# Fitting a minibinder to a putative pre-16S rRNA nuclease

How can a helical binder cover exposed hydrophobic side chains while accommodating the charges and backbone polar groups around them? Burying nonpolar surface is generally favorable, but a polar group that loses its water needs a new partner. That is the problem posed by this site on a putative pre-16S rRNA nuclease from a Chloroflexota bacterium.

Target sequence: MRYLALDVGNKRVGVAVGSSEARIATPLTVIERTSVEQDAARILAIAREYEVEQIIVGLPRNADNSTSEQETLTRAYSAQLESALHLPITFYDERYSTSAALAQQRTRGVNEKRGRATLDANAAAVILQDFLDKLDVEG

Starting minibinder, 71 residues: MSRRKRRRSLKQLKEIIDFAEPFKKRGAPASEEADKILEKMKEALKNGASHEEAKSLIKEYRSIMWELILQ

The predicted pose of the binder on its target:
């Protein structure tokens, strides 16, 4: 099965791709958010190119299981995307990933413009790689 | 070793290569280590490597990509 992972931010969406066959997540690109319709069109084009069957969206959650504002915003945006994409979306709890690795990606100081864009796609790849790794454990 | 295992691992090599090619075209950061392993994977696919050879290359590439992502 082929997957597309999204790391949803307020201004940008990090994108990664991978499959249960390859079992390697690849950071792909960053989408600058405009409208849900335009965002969905760009995501759908990528999904078609890589023959994606399912979308994975990382959920930023508090360590104590409380609902954060970011989780609420991510769920709302994802619901609108799902409506436009007609592809199933599965949420992935970021607390169960290698949380230190994901946090390090999001806070790392690199060249501001270029490094920030690379980090957003890398964060999506971390989410997807952790998801792919857990498929083996559950099998 | 079963032909099914070998065919599956060669399919994995092809799929990894197929994902990596568009990523490079989009100007993503390159790693000489990752590129070197990708070339070995291409040669292994071309020459019909054993399951063990393919699995070893996949494991090495995954490790390099993970380190690159975490830098």
């Amino acid at each position: 099965m082929r997957y597309l992972a999204l790391d949803v931010g307020n201004k940008r969406v990090g994108v990664a791709v991978g499959s249960s066959e390859a079992r390697i997540a690849t950071p792909l690109t960053v989408i600058e958010r405009t409208s849900v319709e335009q965002d969905a069109a760009r995501i759908l084009a990528i999904a078609r190119e890589y023959e994606v069957e399912q979308i994975i969206v990382g959920l930023p959650r508090n360590a104590d299981n409380s609902t954060s504002e970011q989780e609420t915003l991510t769920r709302a945006y994802s619901a609108q995307l799902e409506s436009a994409l007609h592809l199933p979306i599965t949420f992935y709890d970021e607390r169960y990933s290698t949380s230190a690795a994901l946090a390090q990606q999001r806070t790392r100081g690199v060249n501001e413009k270029r490094g920030r864009a690379t980090l957003d796609a890398n964060a999506a790849a971390v989410i997807l790689q952790d998801f792919l790794d857990k498929l083996d454990v559950e099998g | 070793m079963s032909r099914r295992k070998r065919r599956r691992s060669l399919k994995q090599l092809k799929e990894i290569i197929d994902f990596a090619e568009p990523f490079k075209k989009r100007g993503a950061p390159a790693s000489e280590e990752a590129d070197k392993i990708l070339e070995k994977m291409k040669e292994a696919l071309k020459n019909g490597a054993s399951h063990e050879e393919a699995k070893s290359l996949i494991k090495e590439y995954r490790s390099i990509m993970w380190e690159l992502i975490l830098q």

The structures described here, and every gain, loss or lack of change in binding, are computational estimates rather than measurements.

At the start, binder helix 1 lies against target strands carrying R2, V17, S19 and I24 through L28, and against the target loop at E21 and A22. Binder helix 3 also meets target I24 and P27, and extends to the helical surface from N122 to D133. Each mutant is made from, and compared with, the current lead, initially the starting design.

## 1. K11F

In the K11F mutant, the predicted interaction with the target is preserved. Binder K11, in helix 1, rests against target E21, and phenylalanine does the same. Trading a positive charge for an aromatic ring brings no new partner, and the swap is not kept.

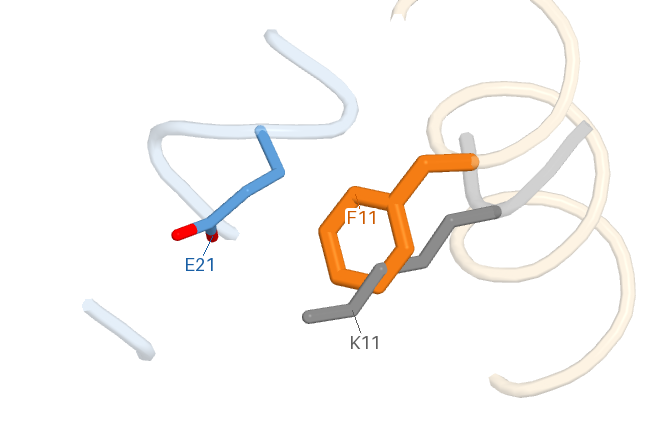
K11F beside target E21, with the old side chain gray, the new one orange and target residues blue. Each close-up shows one of several predicted models, with close polar atoms joined by dashes; some don't hold up in repeat predictions, and the text doesn't count them.

## 2. E15S and P22I

In this binder, E15S with P22I is predicted to leave binding about the same. Both sit in helix 1. Serine gives up glutamate's salt bridge to target R2 but keeps the hydrogen bond to S19 and contact with E21 and A22. Isoleucine, like proline, leans on target Y50. The salt bridge seems dispensable in this pairing, and the current lead stays.

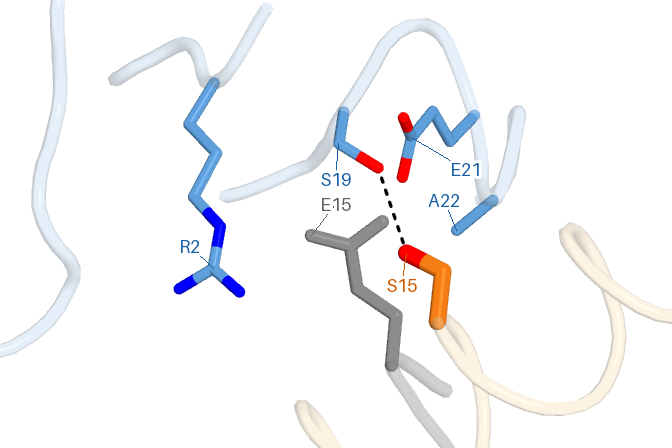
E15S with target R2, S19, E21 and A22.

## 3. I16T and P29H

Against the target, the form with I16T and P29H is expected to perform on a par with the current lead. In helix 1, I16 contacts target A22 and I24, whereas threonine only grazes A22. In the binder loop, histidine exchanges proline's contact with target T118 for a hydrogen bond to the P27 backbone. The binder shifts, and its E15 loses the bonds to target R2 and S19. Gains and losses may cancel; neither swap is kept.

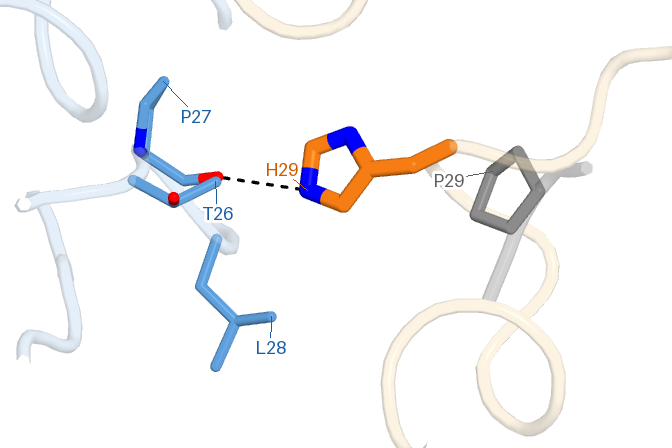
P29H near target T26, P27 and L28, with the old binder laid onto the new pose.

## 4. E15D and F19R

With E15D and F19R, the modelled interaction is weakened. Binder F19 ordinarily lies across target R2, V17, G18, S19 and Y50, while binder E15 pairs with R2. The mutant cannot be placed reliably, so its contacts are unknown. Arginine would bring positive charge near target R2, and aspartate has less reach than glutamate, but these possible costs cannot be separated. Both swaps are dropped.

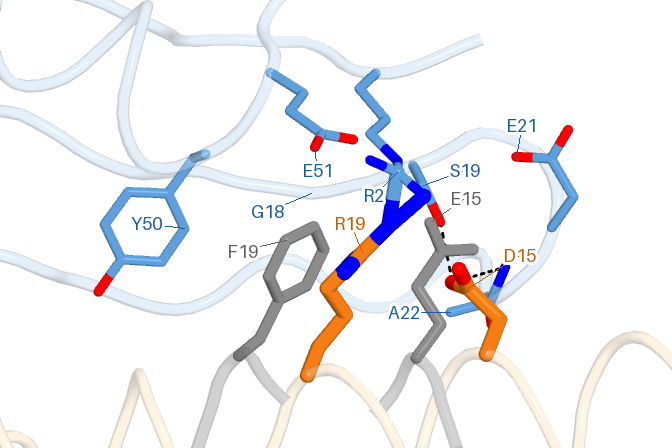
F19R and E15D amid target residues including R2, S19, E21 and Y50.

## 5. R62K

R62K does not appreciably alter predicted binding. From helix 3, lysine reproduces both of arginine's roles, lying against target I24 and forming a salt bridge with D133. Either long, positive side chain appears to serve, and the current lead retains arginine.

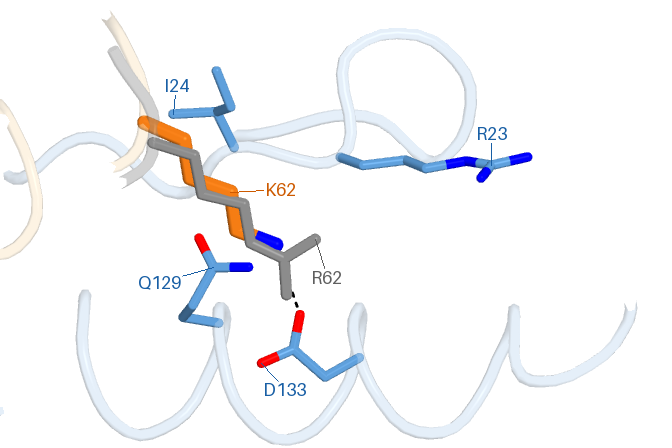
R62K with target R23, I24, Q129 and D133.

## 6. Q12L and L70E

The form carrying Q12L and L70E is computed to perform about as well as the current lead. In helix 1, leucine loses glutamine's hydrogen bond to the target E21 backbone and contacts A22 instead. In helix 3, glutamate loses leucine's contact with target A101 but keeps the hydrogen bond to R108, which uses the binder's backbone. Binder E15 also lets go of target R2 and S19, without a net penalty. Neither swap goes forward.

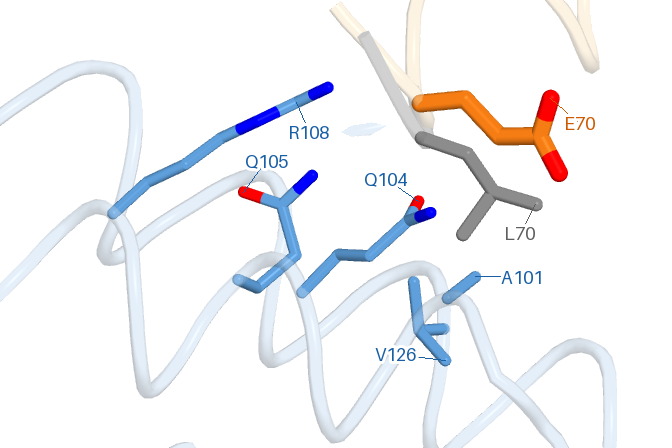
L70E with target A101, Q104, Q105, R108 and V126.

## 7. E15S and F23Y

In the mutant with E15S and F23Y, the predicted interaction holds steady. Serine again hydrogen-bonds to target S19. Farther along helix 1, tyrosine keeps phenylalanine's contacts with target T26, P27 and L28 and adds a backbone-mediated hydrogen bond with Y50. An added hydrogen bond need not help, since it often replaces one made to water. The current lead is unchanged.

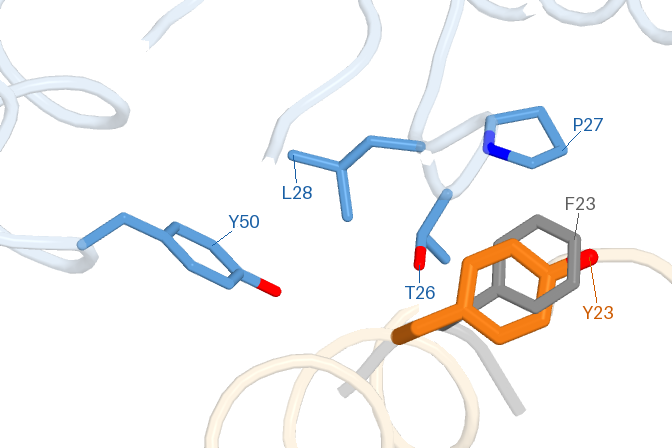
F23Y with target T26, P27, L28 and Y50.

## 8. Y61E and R62I

Together, Y61E and R62I sharply reduce predicted binding. Both original helix 3 residues cover target I24, and R62 also pairs with target D133. No dependable arrangement emerges for the mutant. Plausibly, placing an acid by a hydrophobic side chain while removing a salt bridge undermines this patch, though neither swap can be blamed alone. Both are discarded.

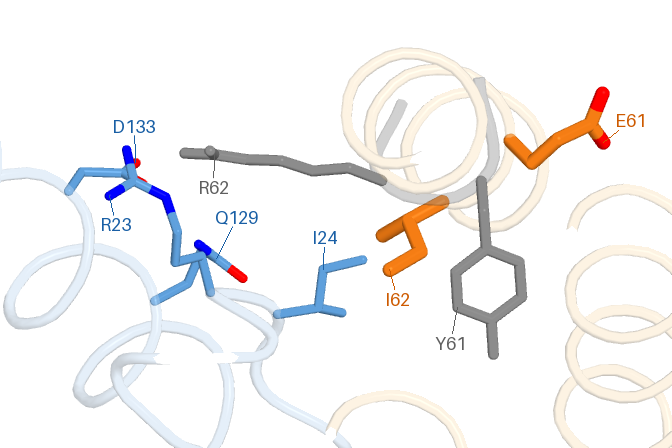
R62I and Y61E near target R23, I24, Q129 and D133, with the mutant laid onto the earlier design's pose.

## 9. F19K

Against the target, the F19K form is predicted to perform worse than the current lead. Here the loss of the ring spanning target R2, V17, G18, S19 and Y50 is tested alone. The mutant's placement is uncertain, but a flexible, charged chain is probably a poor substitute for a flat nonpolar face, especially beside an arginine. Phenylalanine stays.

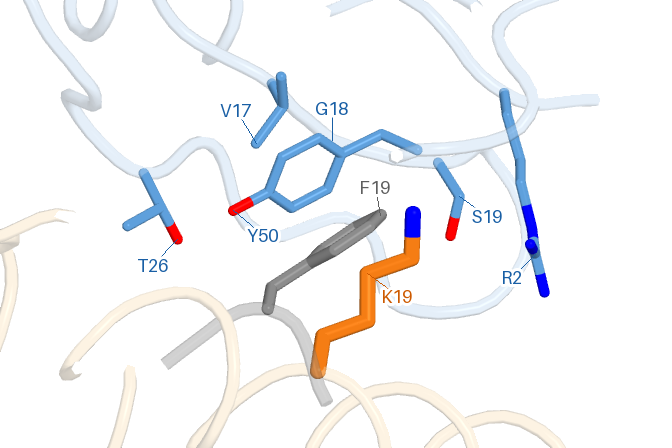
F19K with target R2, V17, G18, S19, T26 and Y50.

## 10. E15Q and R62H

In the mutant with E15Q and R62H, the computed interaction is weaker. The original residues form salt bridges from separate helices, E15 to target R2 and R62 to target D133. Glutamine is neutral, and histidine is mostly neutral and shorter than arginine, so both pairings may suffer. There is no trustworthy model of the new contacts to confirm this, and neither swap is kept.

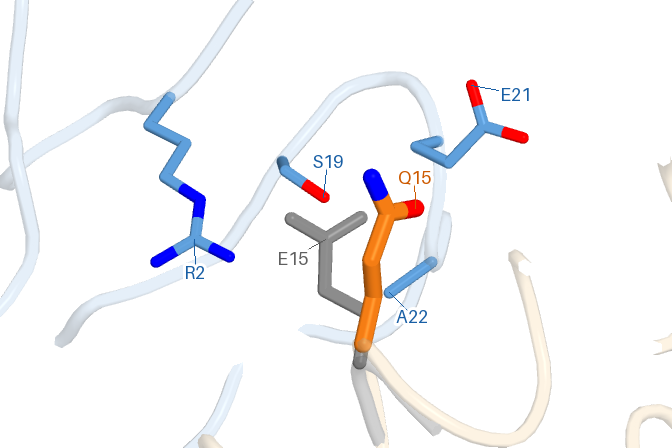
E15Q near target R2, S19, E21 and A22, with the mutant laid onto the earlier design's pose.

## 11. R8K and I16V

In this binder, R8K with I16V makes little difference to predicted binding. Lysine loses arginine's salt bridge to target E21, merely brushing that residue and G139. Valine, also in helix 1, preserves isoleucine's contacts with target A22 and I24. This suggests that the bridge contributes little and that a smaller branched hydrophobe suffices. The current lead stands.

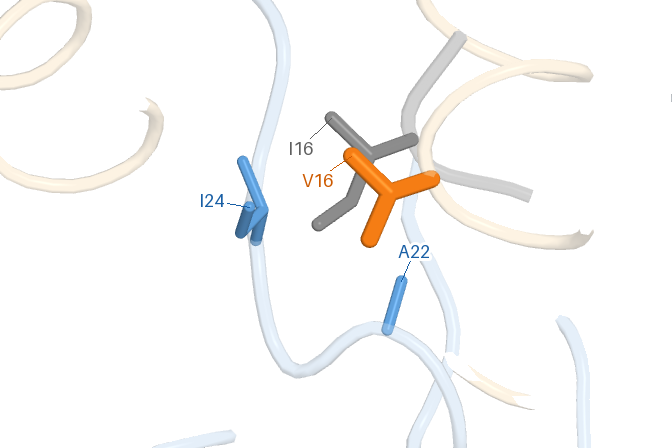
I16V with target A22 and I24.

## 12. Q71R

The Q71R form is expected to roughly match the current lead. The binder's terminal glutamine makes a backbone hydrogen bond to target R108, whereas arginine only skims target Q105 and L119. Chain ends are often mobile, which may explain why the lost bond costs so little. The swap is not adopted.

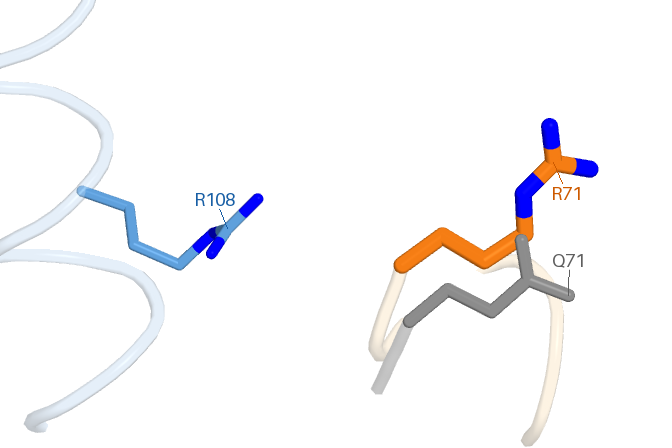
Q71R beside target R108.

## 13. Q12W and L68F

With Q12W and L68F, the predicted interaction is strengthened. Tryptophan gives up glutamine's hydrogen bond to the target E21 backbone and lies across both E21 and A22. Binder position 68, in helix 3, has no persistent target contact before or after. A broad ring covering the target loop is a plausible explanation, since the smaller leucine in mutant 6 brings no evident gain, but neither swap is tested alone. Both enter the current lead.

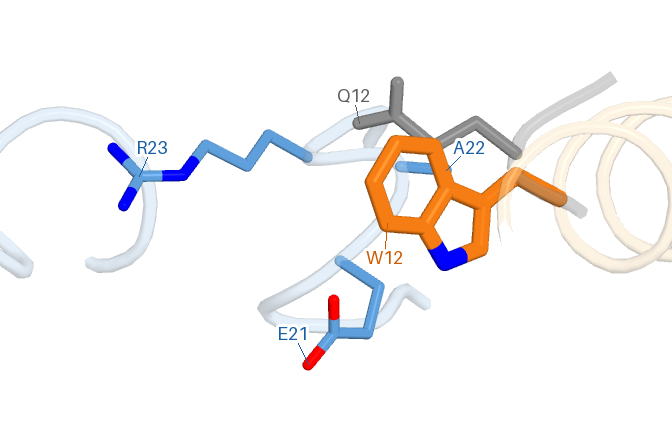
Q12W with target E21, A22 and R23.

## 14. D18E

In this binder, D18E boosts predicted binding. Aspartate in helix 1 scarcely reaches target Y50, while glutamate forms a salt bridge with target R2. The charge is unchanged, so the benefit likely comes from the extra methylene bringing the carboxylate within range. This mutant becomes the current lead.

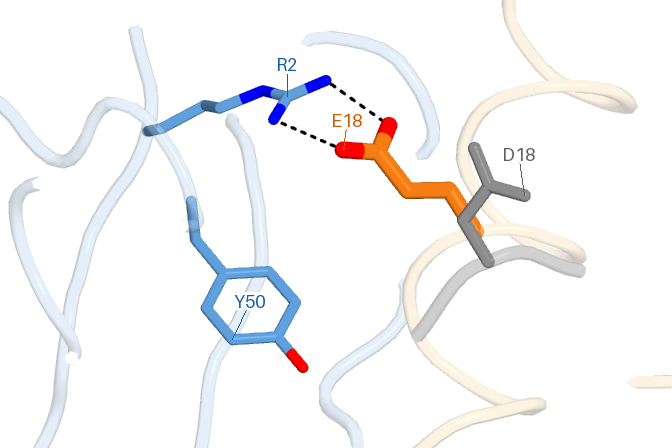
D18E with target R2 and Y50.

## 15. F19P and L70Y

The form with F19P and L70Y is modelled as binding less well than the current lead. Proline retains contact with target V17, T26 and Y50 but loses R2 and G18. Tyrosine loses leucine's contact with target A101 and finds no stable replacement, while binder W66 separates from target V126 and Q129. Proline covers less surface and may distort helix 1, although either swap could contribute. Both are dropped.

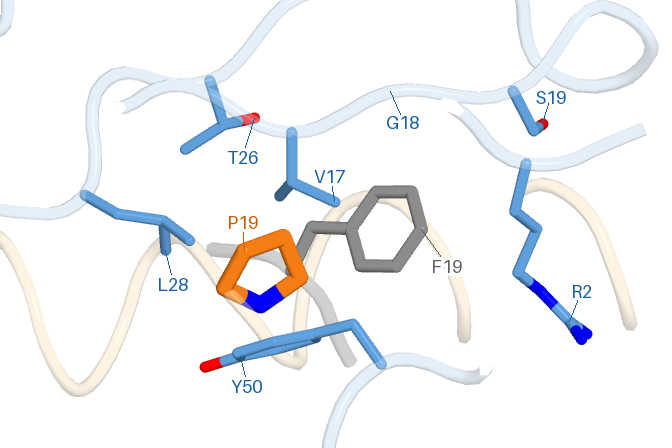
F19P among target residues including R2, V17, G18, T26 and Y50.

## 16. E15L

In the E15L mutant, the predicted interaction is greatly weakened. In the current lead, glutamate bonds to target R2 and S19. Leucine's side chain can make neither bond, and the mutant has no reliable bound position. Yet mutants 3 and 6 lose those bonds harmlessly, and serine is tolerated, so the likelier problem is a bulky nonpolar group in polar surroundings. Glutamate stays.

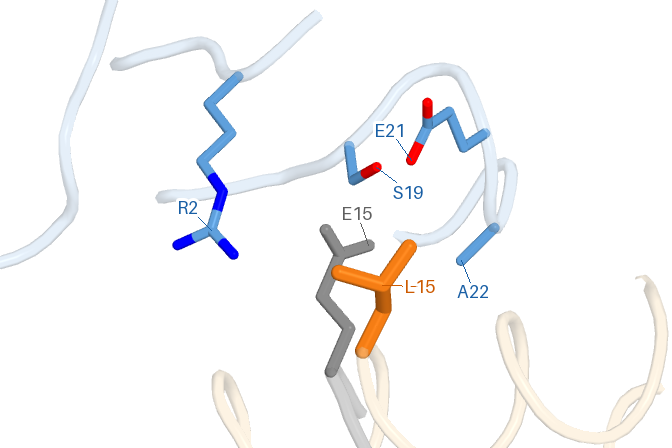
E15L with target R2, S19, E21 and A22.

## 17. M1S and I69N

Together, M1S and I69N improve computed binding. Binder position 1 has no lasting target contact in either form. In helix 3, isoleucine touches target P27 and N122 and makes a backbone hydrogen bond to Q105; asparagine keeps only the N122 contact. Meanwhile, binder M65 and L70 gain contacts with target P27 and V126 respectively, and binder Q71 loses its bond to target R108. Repacking of the helix may help, but the contacts do not clearly explain the gain or assign it to one swap. Both are carried forward.

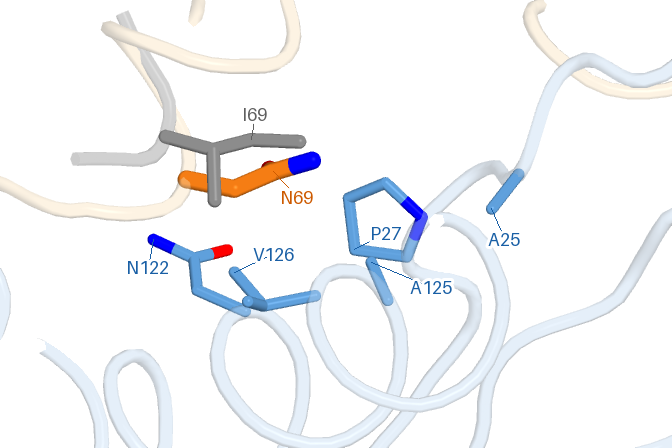
I69N with target A25, P27, N122, A125 and V126.

## 18. A28V

Against the target, the A28V form is predicted to outperform the current lead. Alanine in the binder loop makes no sustained contact, whereas valine reaches target L28. The binder also shifts: its W12 leaves target E21, meets R23 and hydrogen-bonds to the A22 backbone, while its E15 exchanges bonds to target R2 and S19 for contact with E21. The benefit may come from the new hydrophobic contact, the repositioning or both. The swap is kept.

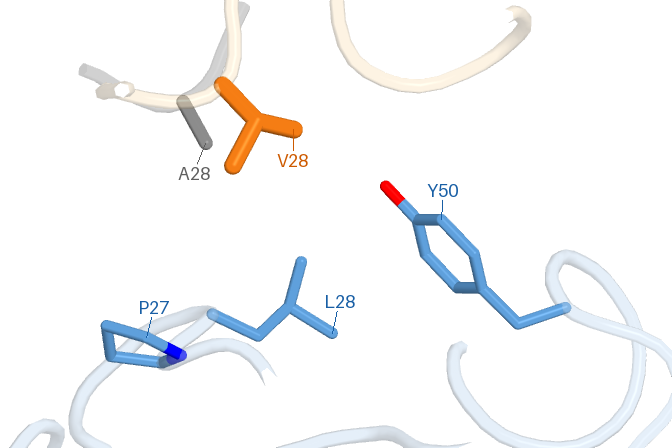
A28V near target P27, L28 and Y50, with the old binder laid onto the new pose.

## What this target wants from a binder

The best design combines M1S, Q12W, D18E, A28V, L68F and I69N. It is predicted to bind far better than the starting design, and its interface is modelled with confidence.

Final sequence: SSRRKRRRSLKWLKEIIEFAEPFKKRGVPASEEADKILEKMKEALKNGASHEEAKSLIKEYRSIMWEFNLQ

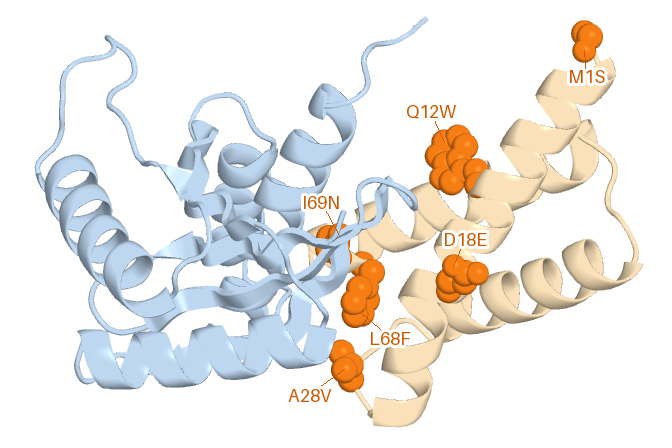
The whole final complex, with the target pale blue, the binder pale orange and side chains that differ from the start as orange spheres.

The predictions favor broad nonpolar coverage of the target's strands. Binder F19 is central, spreading over target R2, V17 through S19, A22, I24 and T26. Beside it, binder F23 covers target V17, T26, L28 and Y50, and tyrosine appears acceptable there too. Small branched hydrophobes suit binder positions 16 and 28, against target A22 and L28 respectively. The aromatics W12 and F68, favored as a pair, end up on target A22 and R23 and on target P27 respectively, while binder Y61 covers target I24.

Around this core, the models favor a long positive side chain at binder position 62, facing target D133, and a polar one, glutamate or serine, at position 15. Glutamate is preferred to aspartate at position 18, although its salt bridge is absent from the final model. Binder N69 finishes with a hydrogen bond to the target A25 backbone. Binder R26 pairs with target E49, but no swap tests its importance.

The predictions argue against positive charge at binder position 19, probably against proline there too, and strongly against leucine at 15. They also disfavor combining Y61E with R62I, or E15Q with R62H. Peripheral polar bonds from binder positions 8 and 71 appear easier to give up than the aromatic cover at the center of the site.